The binder covers a surface of two characters on a bacterial DUF2442 domain-containing protein: loops rich in acidic residues, and beside them a largely hydrophobic helical face ending near a tryptophan.

Target sequence: MFHEIYTVSDFEVVAPYTLRIRFNDDSVKRIDFWPMLRGELYGPLRDLDFFNQVRLDADAGTLVWPNEADFDPATLHDWDSVGEAMIAMANSWPEPHRHNDASTTQTDLHEQNAIY

Starting nanobody (VHH): QVQLVESGGGLVQAGGSLRLSCAASGSFLRVVPWGWYRQAPGKQRELVAAIMSRGNSIYADSVKGRFTISRGNAKNTVYLQMNSLSVEDTAVYYCAALAATYDPDTGELDVGIYWGQGTQVTVSS

Predicted structure:
Amino acid sequence: MFHEIYTVSDFEVVAPYTLRIRFNDDSVKRIDFWPMLRGELYGPLRDLDFFNQVRLDADAGTLVWPNEADFDPATLHDWDSVGEAMIAMANSWPEPHRHNDASTTQTDLHEQNAIY
Amino acid sequence: QVQLVESGGGLVQAGGSLRLSCAASGSFLRVVPWGWYRQAPGKQRELVAAIMSRGNSIYADSVKGRFTISRGNAKNTVYLQMNSLSVEDTAVYYCAALAATYDPDTGELDVGIYWGQGTQVTVSS
């Protein structure tokens, strides 16, 4: 039996942290990435200017960010059914503290930690 | 159901090397991201290295240049080669993956986060 192979063919930023993504089967998904931008891998994408540096890697058929974070194209294509698990995995990673020296205030750090 | 089976942990002298293995068993369509985490006593679990969907690897800053993650030829095993080990690398190392399996009865994807039981790495001075 033939298995579906999905690749991203195009994308467009349509709102902060939100992409409209077209796949090789002509389907289109609108994904808000904000809920999964946690942990060491995806947390840096919370900087909007950094998020907006996303590019299409045509050879891999997926989206990639400058820190080499990416997504499986099938995960993006099936986001309605798999997105919760992806968010849970991203939330299982502790937040990095190595760049906190650039943060604005101690109060801001305390409030961020209290959200967790 | 996907099961992750870890091997390769143990006791090693500082400056030495160890290679961890993590094999995914069971029926699955895809296993990404797939990587290694560690937890030292009294510390939070942290990412060590992961293989992403493009086949590229990412590393925690504390292990860059010393550790190498790779995927086996059959693509159902990942390895963590750990070189130049120090006492600071002592921890329980966990393999973890986001895995998707196809339920042939319902035709639906069953997606979950799977963790190994952990393998102890102890680096002595």
């Amino acid at each position: 039996m033939f298995h579906e192979i999905y690749t991203v063919s195009d994308f467009e930023v349509v709102a902060p942290y939100t992409l409209r993504i077209r796949f090789n089967d002509d389907s289109v998904k609108r994904i808000d990435f904000w809920p999964m931008l946690r942990g060491e891998l995806y947390g840096p994408l919370r900087d909007l200017d950094f998020f907006n540096q996303v590019r299409l890697d045509a050879d891999a058929g997926t989206l990639v960010w400058p820190n080499e974070a990416d997504f499986d194209p099938a995960t993006l294509h099936d986001w309605d059914s798999v997105g919760e698990a992806m968010i849970a995995m991203a939330n299982s990673w502790p937040e990095p503290h190595r760049h906190n020296d650039a943060s604005t205030t101690q109060t801001d750090l305390h409030e961020q930690n209290a959200i967790y | 159901q996907v099961q992750l089976v870890e091997s390769g942990g143990g006791l090693v002298q500082a400056g030495g090397s160890l290679r961890l293995s993590c094999a995914a068993s069971g029926s699955f369509l895809r296993v990404v991201p797939w990587g290694w985490y560690r937890q030292a006593p009294g510390k939070q679990r942290e990412l060590v290295a992961a293989i992403m969907s493009r086949g590229n690897s990412i590393y925690a800053d504390s292990v860059k240049g010393r550790f190498t993650i790779s995927r086996g030829n059959a693509k159902n095993t990942v390895y963590l080669q750990m070189n130049s080990l120090s006492v600071e690398d002592t921890a329980v190392y966990y393999c973890a993956a986001l895995a998707a399996t196809y339920d042939p009865d319902t035709g639906e994807l069953d997606v979950g986060i799977y963790w190994g039981q952990g393998t102890q790495v102890t680096v002595s001075s």

Numbering is sequential along each chain and follows no antibody scheme. All structures and effects on binding are computed predictions, presumably reasonable guesses, rather than measurements. Each mutant is made from and compared with the current lead, initially the starting nanobody.

## Mutant 1: V111Y

Val111, in the binder's CDR3, rests against target Val82. With tyrosine here, the design ranks about the same, and the change is not kept. Tyr111 retains that contact and hydrogen-bonds to target Asp78, but binder Leu109 loses its contact with Asp78, so gain and loss may cancel.

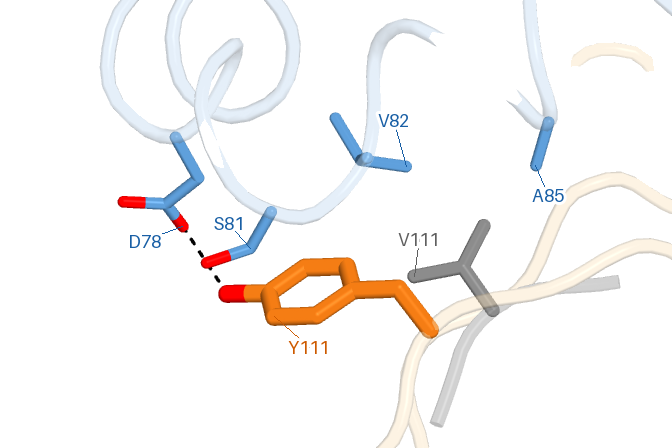
V111Y, with the old side chain gray, the new one orange, and target Asp78, Ser81, Val82 and Ala85 blue. Dashes in these pictures mark polar contacts in a single prediction; the description keeps to bonds found in a majority of the models.

## Mutant 2: I58M+L98T

Ile58 in CDR2 touches target Leu41, while Leu98 in CDR3 covers target Ala85, Met86 and Met89. The pair ranks lower. No reliable pose emerges, so contacts cannot explain the result, though a small, polar threonine may suit that hydrophobic patch poorly.

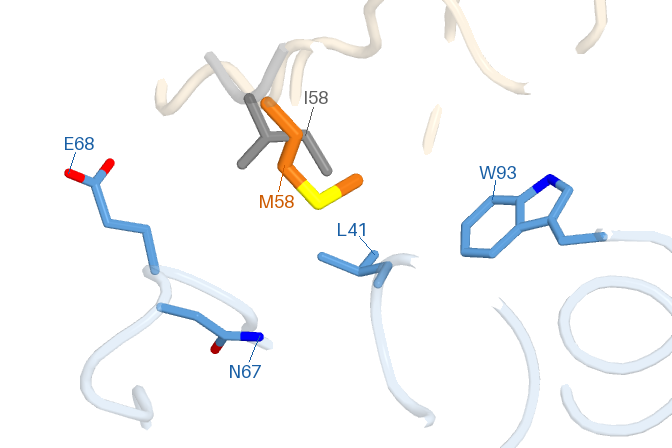
I58M, laid onto the earlier pose, near target Leu41, Glu68 and Trp93.

## Mutant 3: I58V

Binder Ile58, lying against target Leu41, is shortened by one carbon. The change is predicted to be tolerated, and the current lead stays. Valine still reaches Leu41, suggesting that the extra carbon adds little.

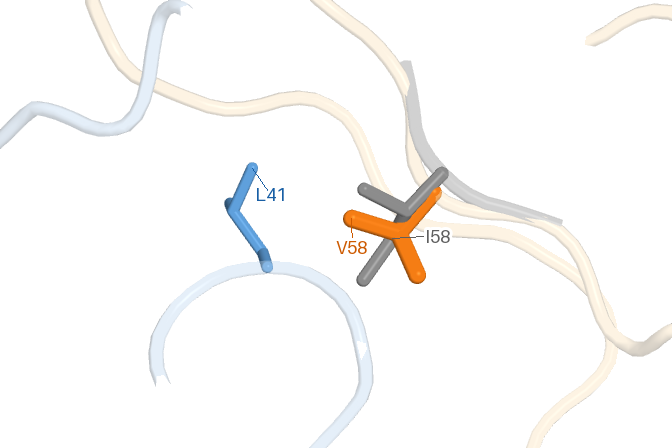
I58V beside target Leu41, with the old binder laid onto the new pose.

## Mutant 4: N56R

Asn56 in CDR2 hydrogen-bonds to the backbone and side chain of target Glu68. The arginine mutant is predicted to bind better and becomes the current lead.

The pose shifts. Arg56 lies along target Leu41 and Glu68 and hydrogen-bonds to the backbone of target Asn67, while binder Met52 gains contact with target Trp93. A long, positive side chain plausibly suits this acidic loop, although the shift may also contribute.

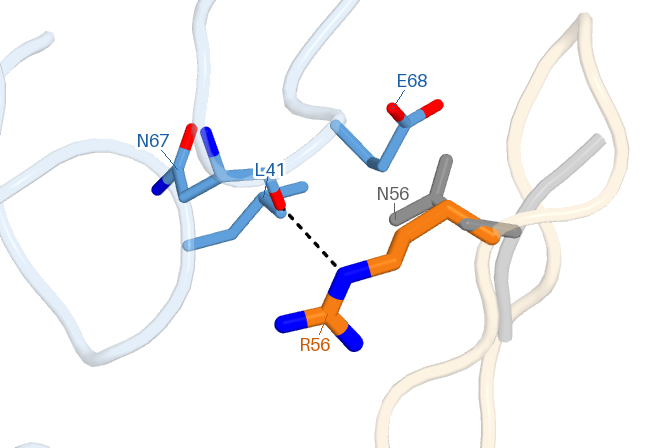
N56R near target Leu41, Asn67 and Glu68, with the old binder laid onto the new pose.

## Mutant 5: R54W+Y102I

Arg54 in CDR2 forms salt bridges with target Asp57 and Glu68 and contacts Ala60, Thr62 and Asp70. Tyr102 in CDR3 has no consistent partner. Together the changes are predicted to be damaging.

Trp54 touches only target Pro73, and Ile102 remains unengaged. Binder Arg56 trades its bond to target Asn67 for a salt bridge with Asp70. Removing a positive charge among acids is a likely cost, but neither change is isolated.

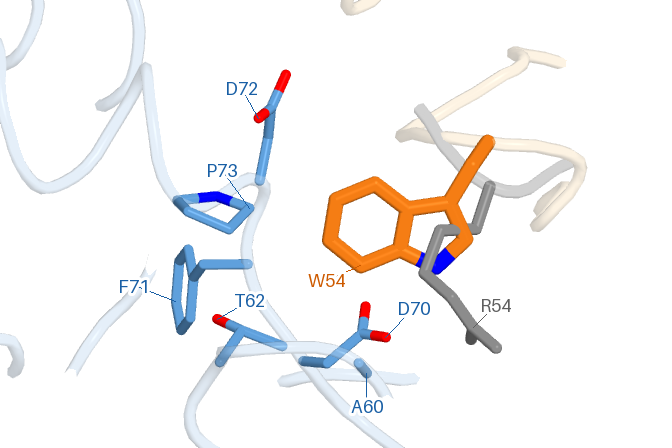
R54W near target Asp70, Asp72 and Pro73, with the old binder laid onto the new pose.

## Mutant 6: F28N+I58Q

Phe28 in CDR1 grazes target Phe2, and binder Ile58 now contacts target Leu41 and Trp93. This mutant ranks far higher, and both changes enter the current lead.

Asn28 makes no lasting contact. Gln58 sits against target Glu40, Leu41 and Trp93 and hydrogen-bonds to the backbones of the first two. Binder Tyr37 switches its hydrogen bond from target Trp93 to Ser92. Glutamine can pack with its stem while its amide satisfies exposed backbone, an attractive explanation, though F28N may share the credit.

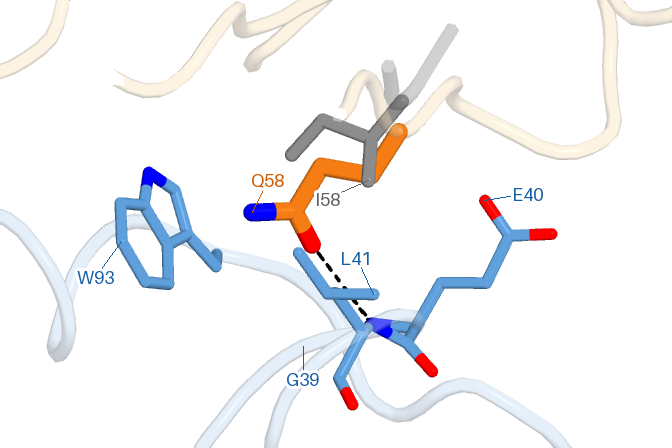
I58Q with target Gly39, Glu40, Leu41 and Trp93.

## Mutant 7: A50L

Ala50 in CDR2 only brushes target Trp93. Leucine leaves the ranking essentially unchanged and is not adopted. It packs against Trp93, but binder Arg54 loses a salt bridge with target Asp70, perhaps offsetting the gain.

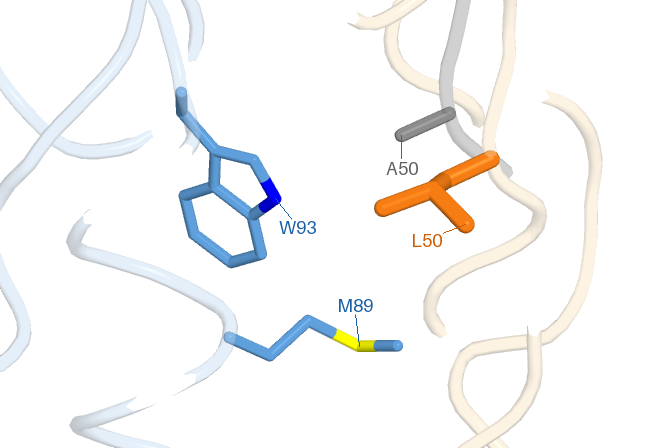
A50L beside target Met89 and Trp93.

## Mutant 8: G35Y

Gly35 in CDR1 makes marginal contact with target Met89. The tyrosine mutant is predicted to bind far worse. Its ring meets target Met89 and Trp93, but binder Pro33 and Tyr37 lose their packing against target Met89 and Ser92, respectively. The added bulk probably disturbs an already close fit.

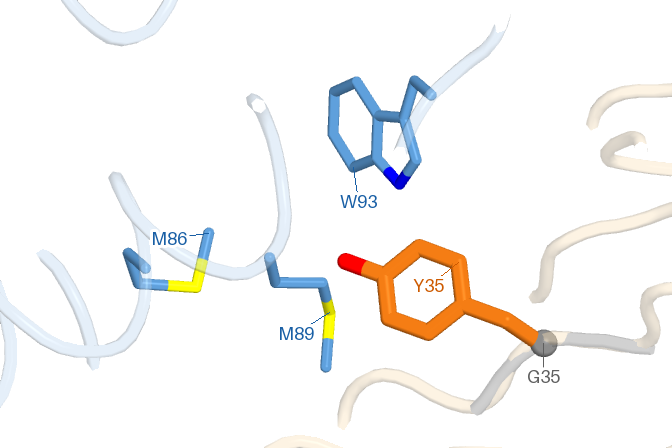
G35Y near target Met86, Met89 and Trp93, with the old binder laid onto the new pose.

## Mutant 9: R54F

In the current lead, Arg54 forms a salt bridge with target Asp70 and lies against Thr62 and Asp72. Phenylalanine ranks lower. The ring contacts target Ala60, Thr62, Asp70 and Pro73 but cannot pair with a charge. As with tryptophan, aromatic packing seems a poor substitute for arginine here.

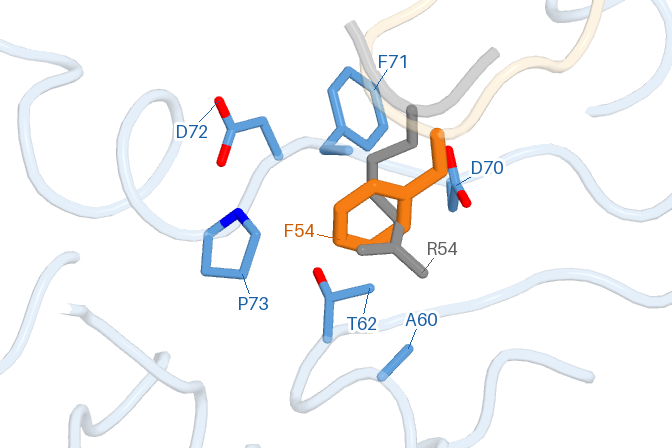
R54F among target Ala60, Thr62, Asp70 and Pro73.

## Mutant 10: M52I+V111Q

Binder Met52 rests on target Tyr42 and Trp93, and binder Val111 on target Ser81 and Val82. The combination is predicted to bind worse.

Ile52 adds contact with target Leu41, and Gln111 hydrogen-bonds to Ser81. However, binder Gln58 leaves Trp93, and binder Tyr59 loses its backbone hydrogen bond to target Glu40. Branched isoleucine may unsettle CDR2, though either change could be responsible.

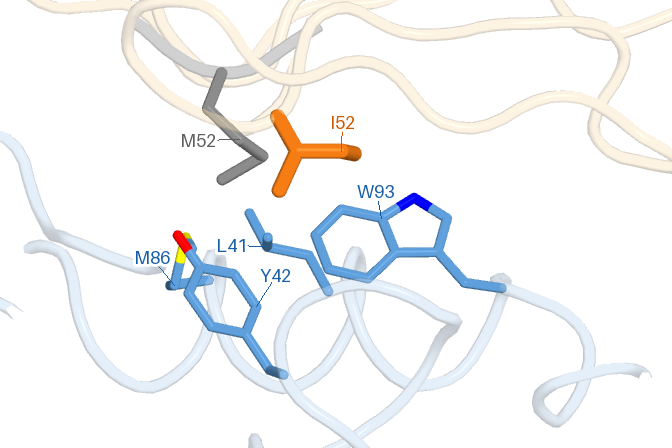
M52I with target Leu41, Tyr42, Met86 and Trp93.

## Mutant 11: V32Y+Q58K

Val32 in CDR1 touches target Thr75, while binder Gln58 bonds to the backbone of target Glu40 and Leu41. The mutant ranks far lower.

Tyr32 gains packing and a hydrogen bond to target Asp78, but binder Arg30 loses its salt bridge there. Lys58 merely skims target Glu40 and Pro94, and the backbone bonds disappear. Both losses may matter: a nearby acid does not guarantee lysine a salt bridge.

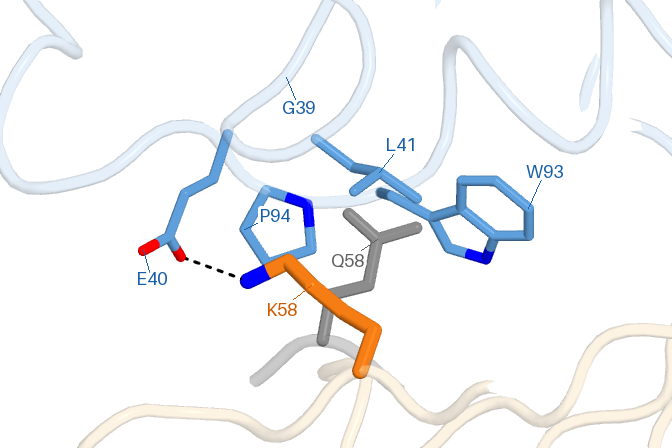
Q58K near target Glu40, Leu41, Trp93 and Pro94.

## Mutant 12: S53A+A100V

Ser53 in CDR2 scarcely reaches target Asp72, and Ala100 in CDR3 has no stable contact. The pair is predicted to be advantageous and joins the current lead.

Ala53 settles against Asp72, Val100 grazes target Val82, and binder Asp61 gains a hydrogen bond to the backbone of target His97. Closer seating is possible, but these small differences do not clearly explain the gain or show which change drives it.

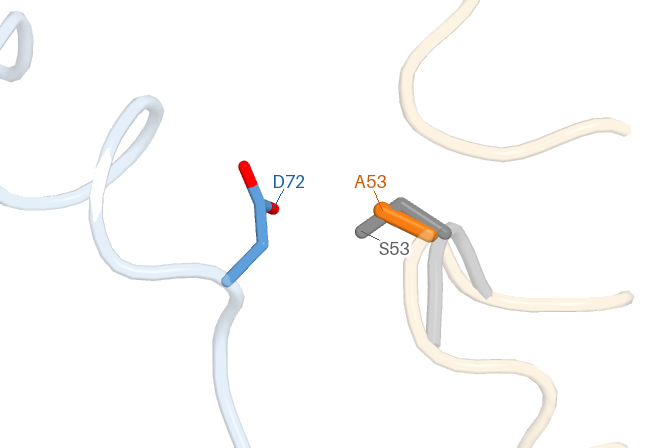
S53A beside target Asp72.

## Mutant 13: A50I+A97I

Binder Ala50 and Ala97 lightly touch target Trp93 and Met89, respectively. With isoleucine at both, the design ranks lower. Ile50 packs against both target residues, while Ile97 stays marginal. Binder Gln58 and Ile113 lose contact with target Trp93 and Ala88, respectively. Since leucine is tolerated at 50, size there is unlikely to be the whole reason; branching near the backbone, or the change at 97, may matter.

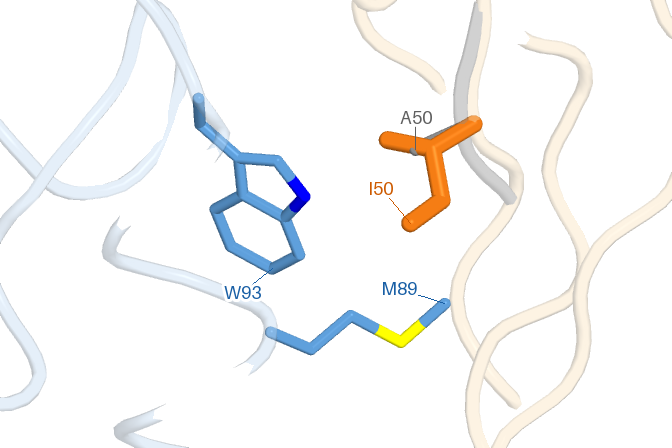
A50I beside target Met89 and Trp93.

## Mutant 14: P33T+W34F

In CDR1, Pro33 lies on target Met86 and Met89, and Trp34 just reaches Met89. The changes are predicted to be tolerated but are not retained. Thr33 keeps only Met89, and Phe34 remains peripheral. Binder Met52 picks up Met86, possibly compensating.

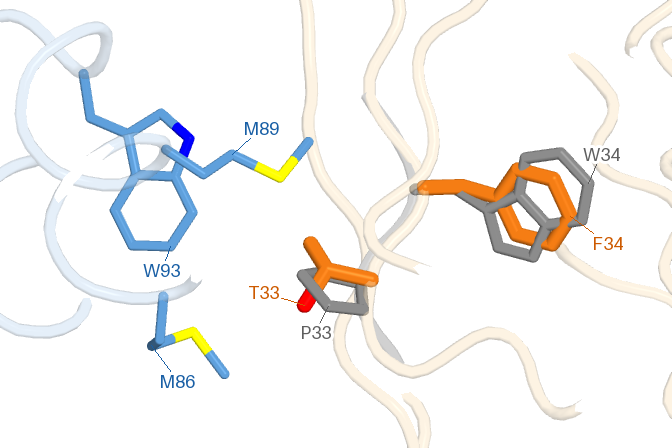
P33T+W34F with target Met86, Met89 and Trp93.

## Mutant 15: R30G+Y59D

Arg30 in CDR1 forms salt bridges with target Asp72 and Asp78. Tyr59 in CDR2 hydrogen-bonds through its backbone to target Glu40. Predicted binding is far worse. Gly30 loses both bridges, and Asp59 keeps the backbone bond but brings a negative charge near Glu40. Lost attraction and added repulsion probably combine.

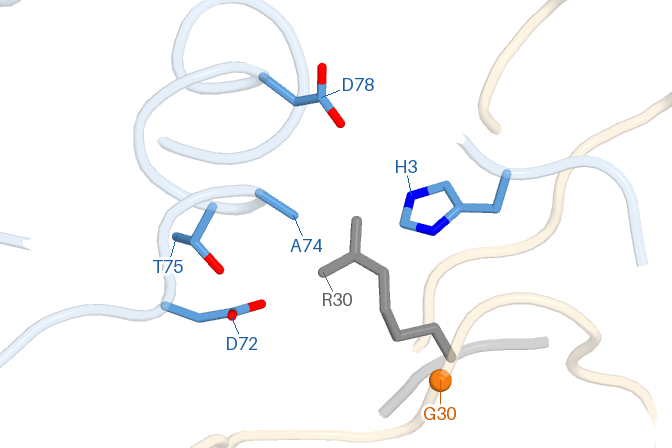
R30G near target Asp72, Ala74, Thr75 and Asp78.

## Mutant 16: R56K

Binder Arg56 now pairs with target Glu68 and Asp70 and bonds to the Glu68 backbone. Lysine ranks about level, so arginine stays. Lys56 keeps only the packing and salt bridge with Glu68, suggesting that a long, positive side chain supplies most of what is needed.

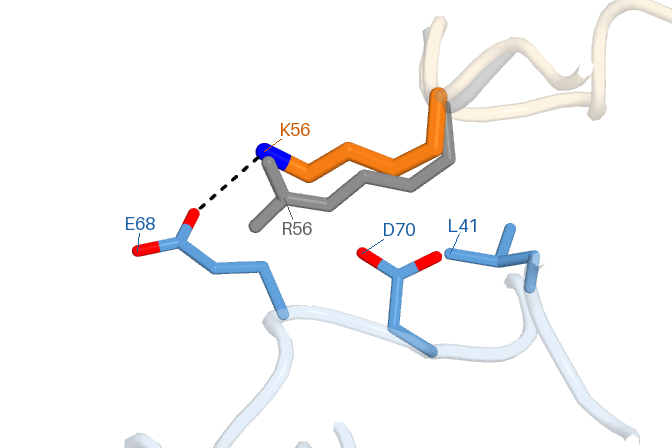
R56K with target Leu41, Glu68 and Asp70.

## Mutant 17: R30L+Y59F

These changes replace binder Arg30, paired with target Asp72 and Asp78, and binder Tyr59, whose backbone bonds to target Glu40. The mutant ranks lower. Phe59 preserves that bond, while Leu30 finds no steady partner. Both mutants lacking Arg30 lose its salt bridges, a plausible shared cost, although position 30 is never changed alone.

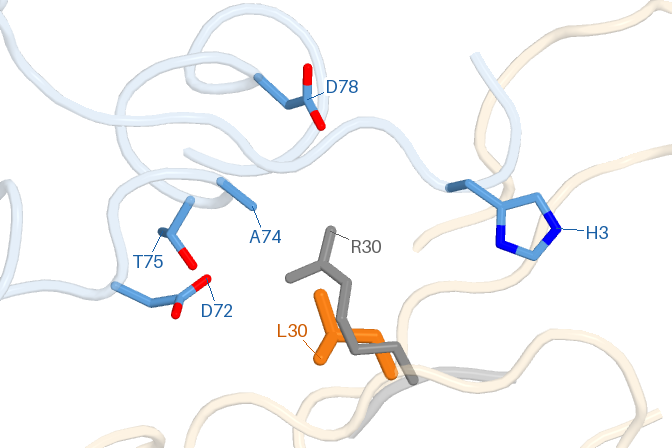
R30L near target Asp72, Ala74, Thr75 and Asp78.

## What the target asks of a binder

The best design is mutant 12, which carries F28N+S53A+N56R+I58Q+A100V. It ranks far higher than the start, and its interface is predicted with confidence.

Final sequence: QVQLVESGGGLVQAGGSLRLSCAASGSNLRVVPWGWYRQAPGKQRELVAAIMARGRSQYADSVKGRFTISRGNAKNTVYLQMNSLSVEDTAVYYCAALAVTYDPDTGELDVGIYWGQGTQVTVSS

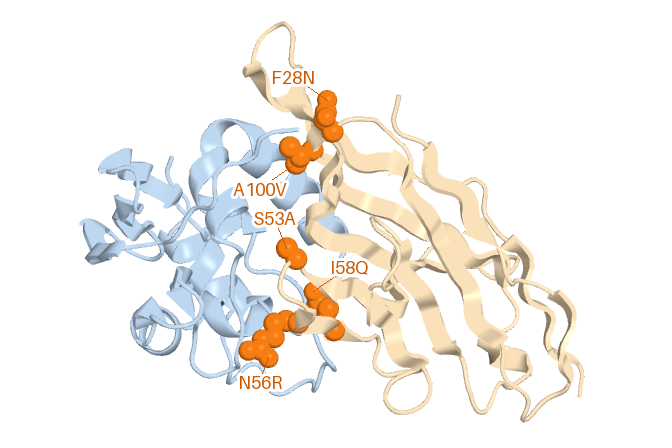
The final complex, with the target pale blue, the binder pale orange, and side chains that differ from the start as orange spheres.

Facing the acidic surface, the predictions favor long, positive side chains: Arg30 for target Asp72 and Asp78, Arg54 for target Asp70, and arginine or lysine at 56 for target Glu68. At binder position 58 they appear to favor glutamine, which bonds to the backbone of target Glu40 and Leu41, although that evidence comes from paired changes.

On the hydrophobic face, the favored design uses moderately sized nonpolar residues. Binder Pro33, Leu98, Val111 and Ile113 cover the target helix from Val82 to Met89, and binder Met52 meets target Tyr42 and Trp93.

The predictions argue against aromatic rings at binder positions 35 and 54 and, less directly, against removing the charge at 30, lysine at 58 or an acid at 59. Added bulk seems to earn little when its new contacts displace existing ones.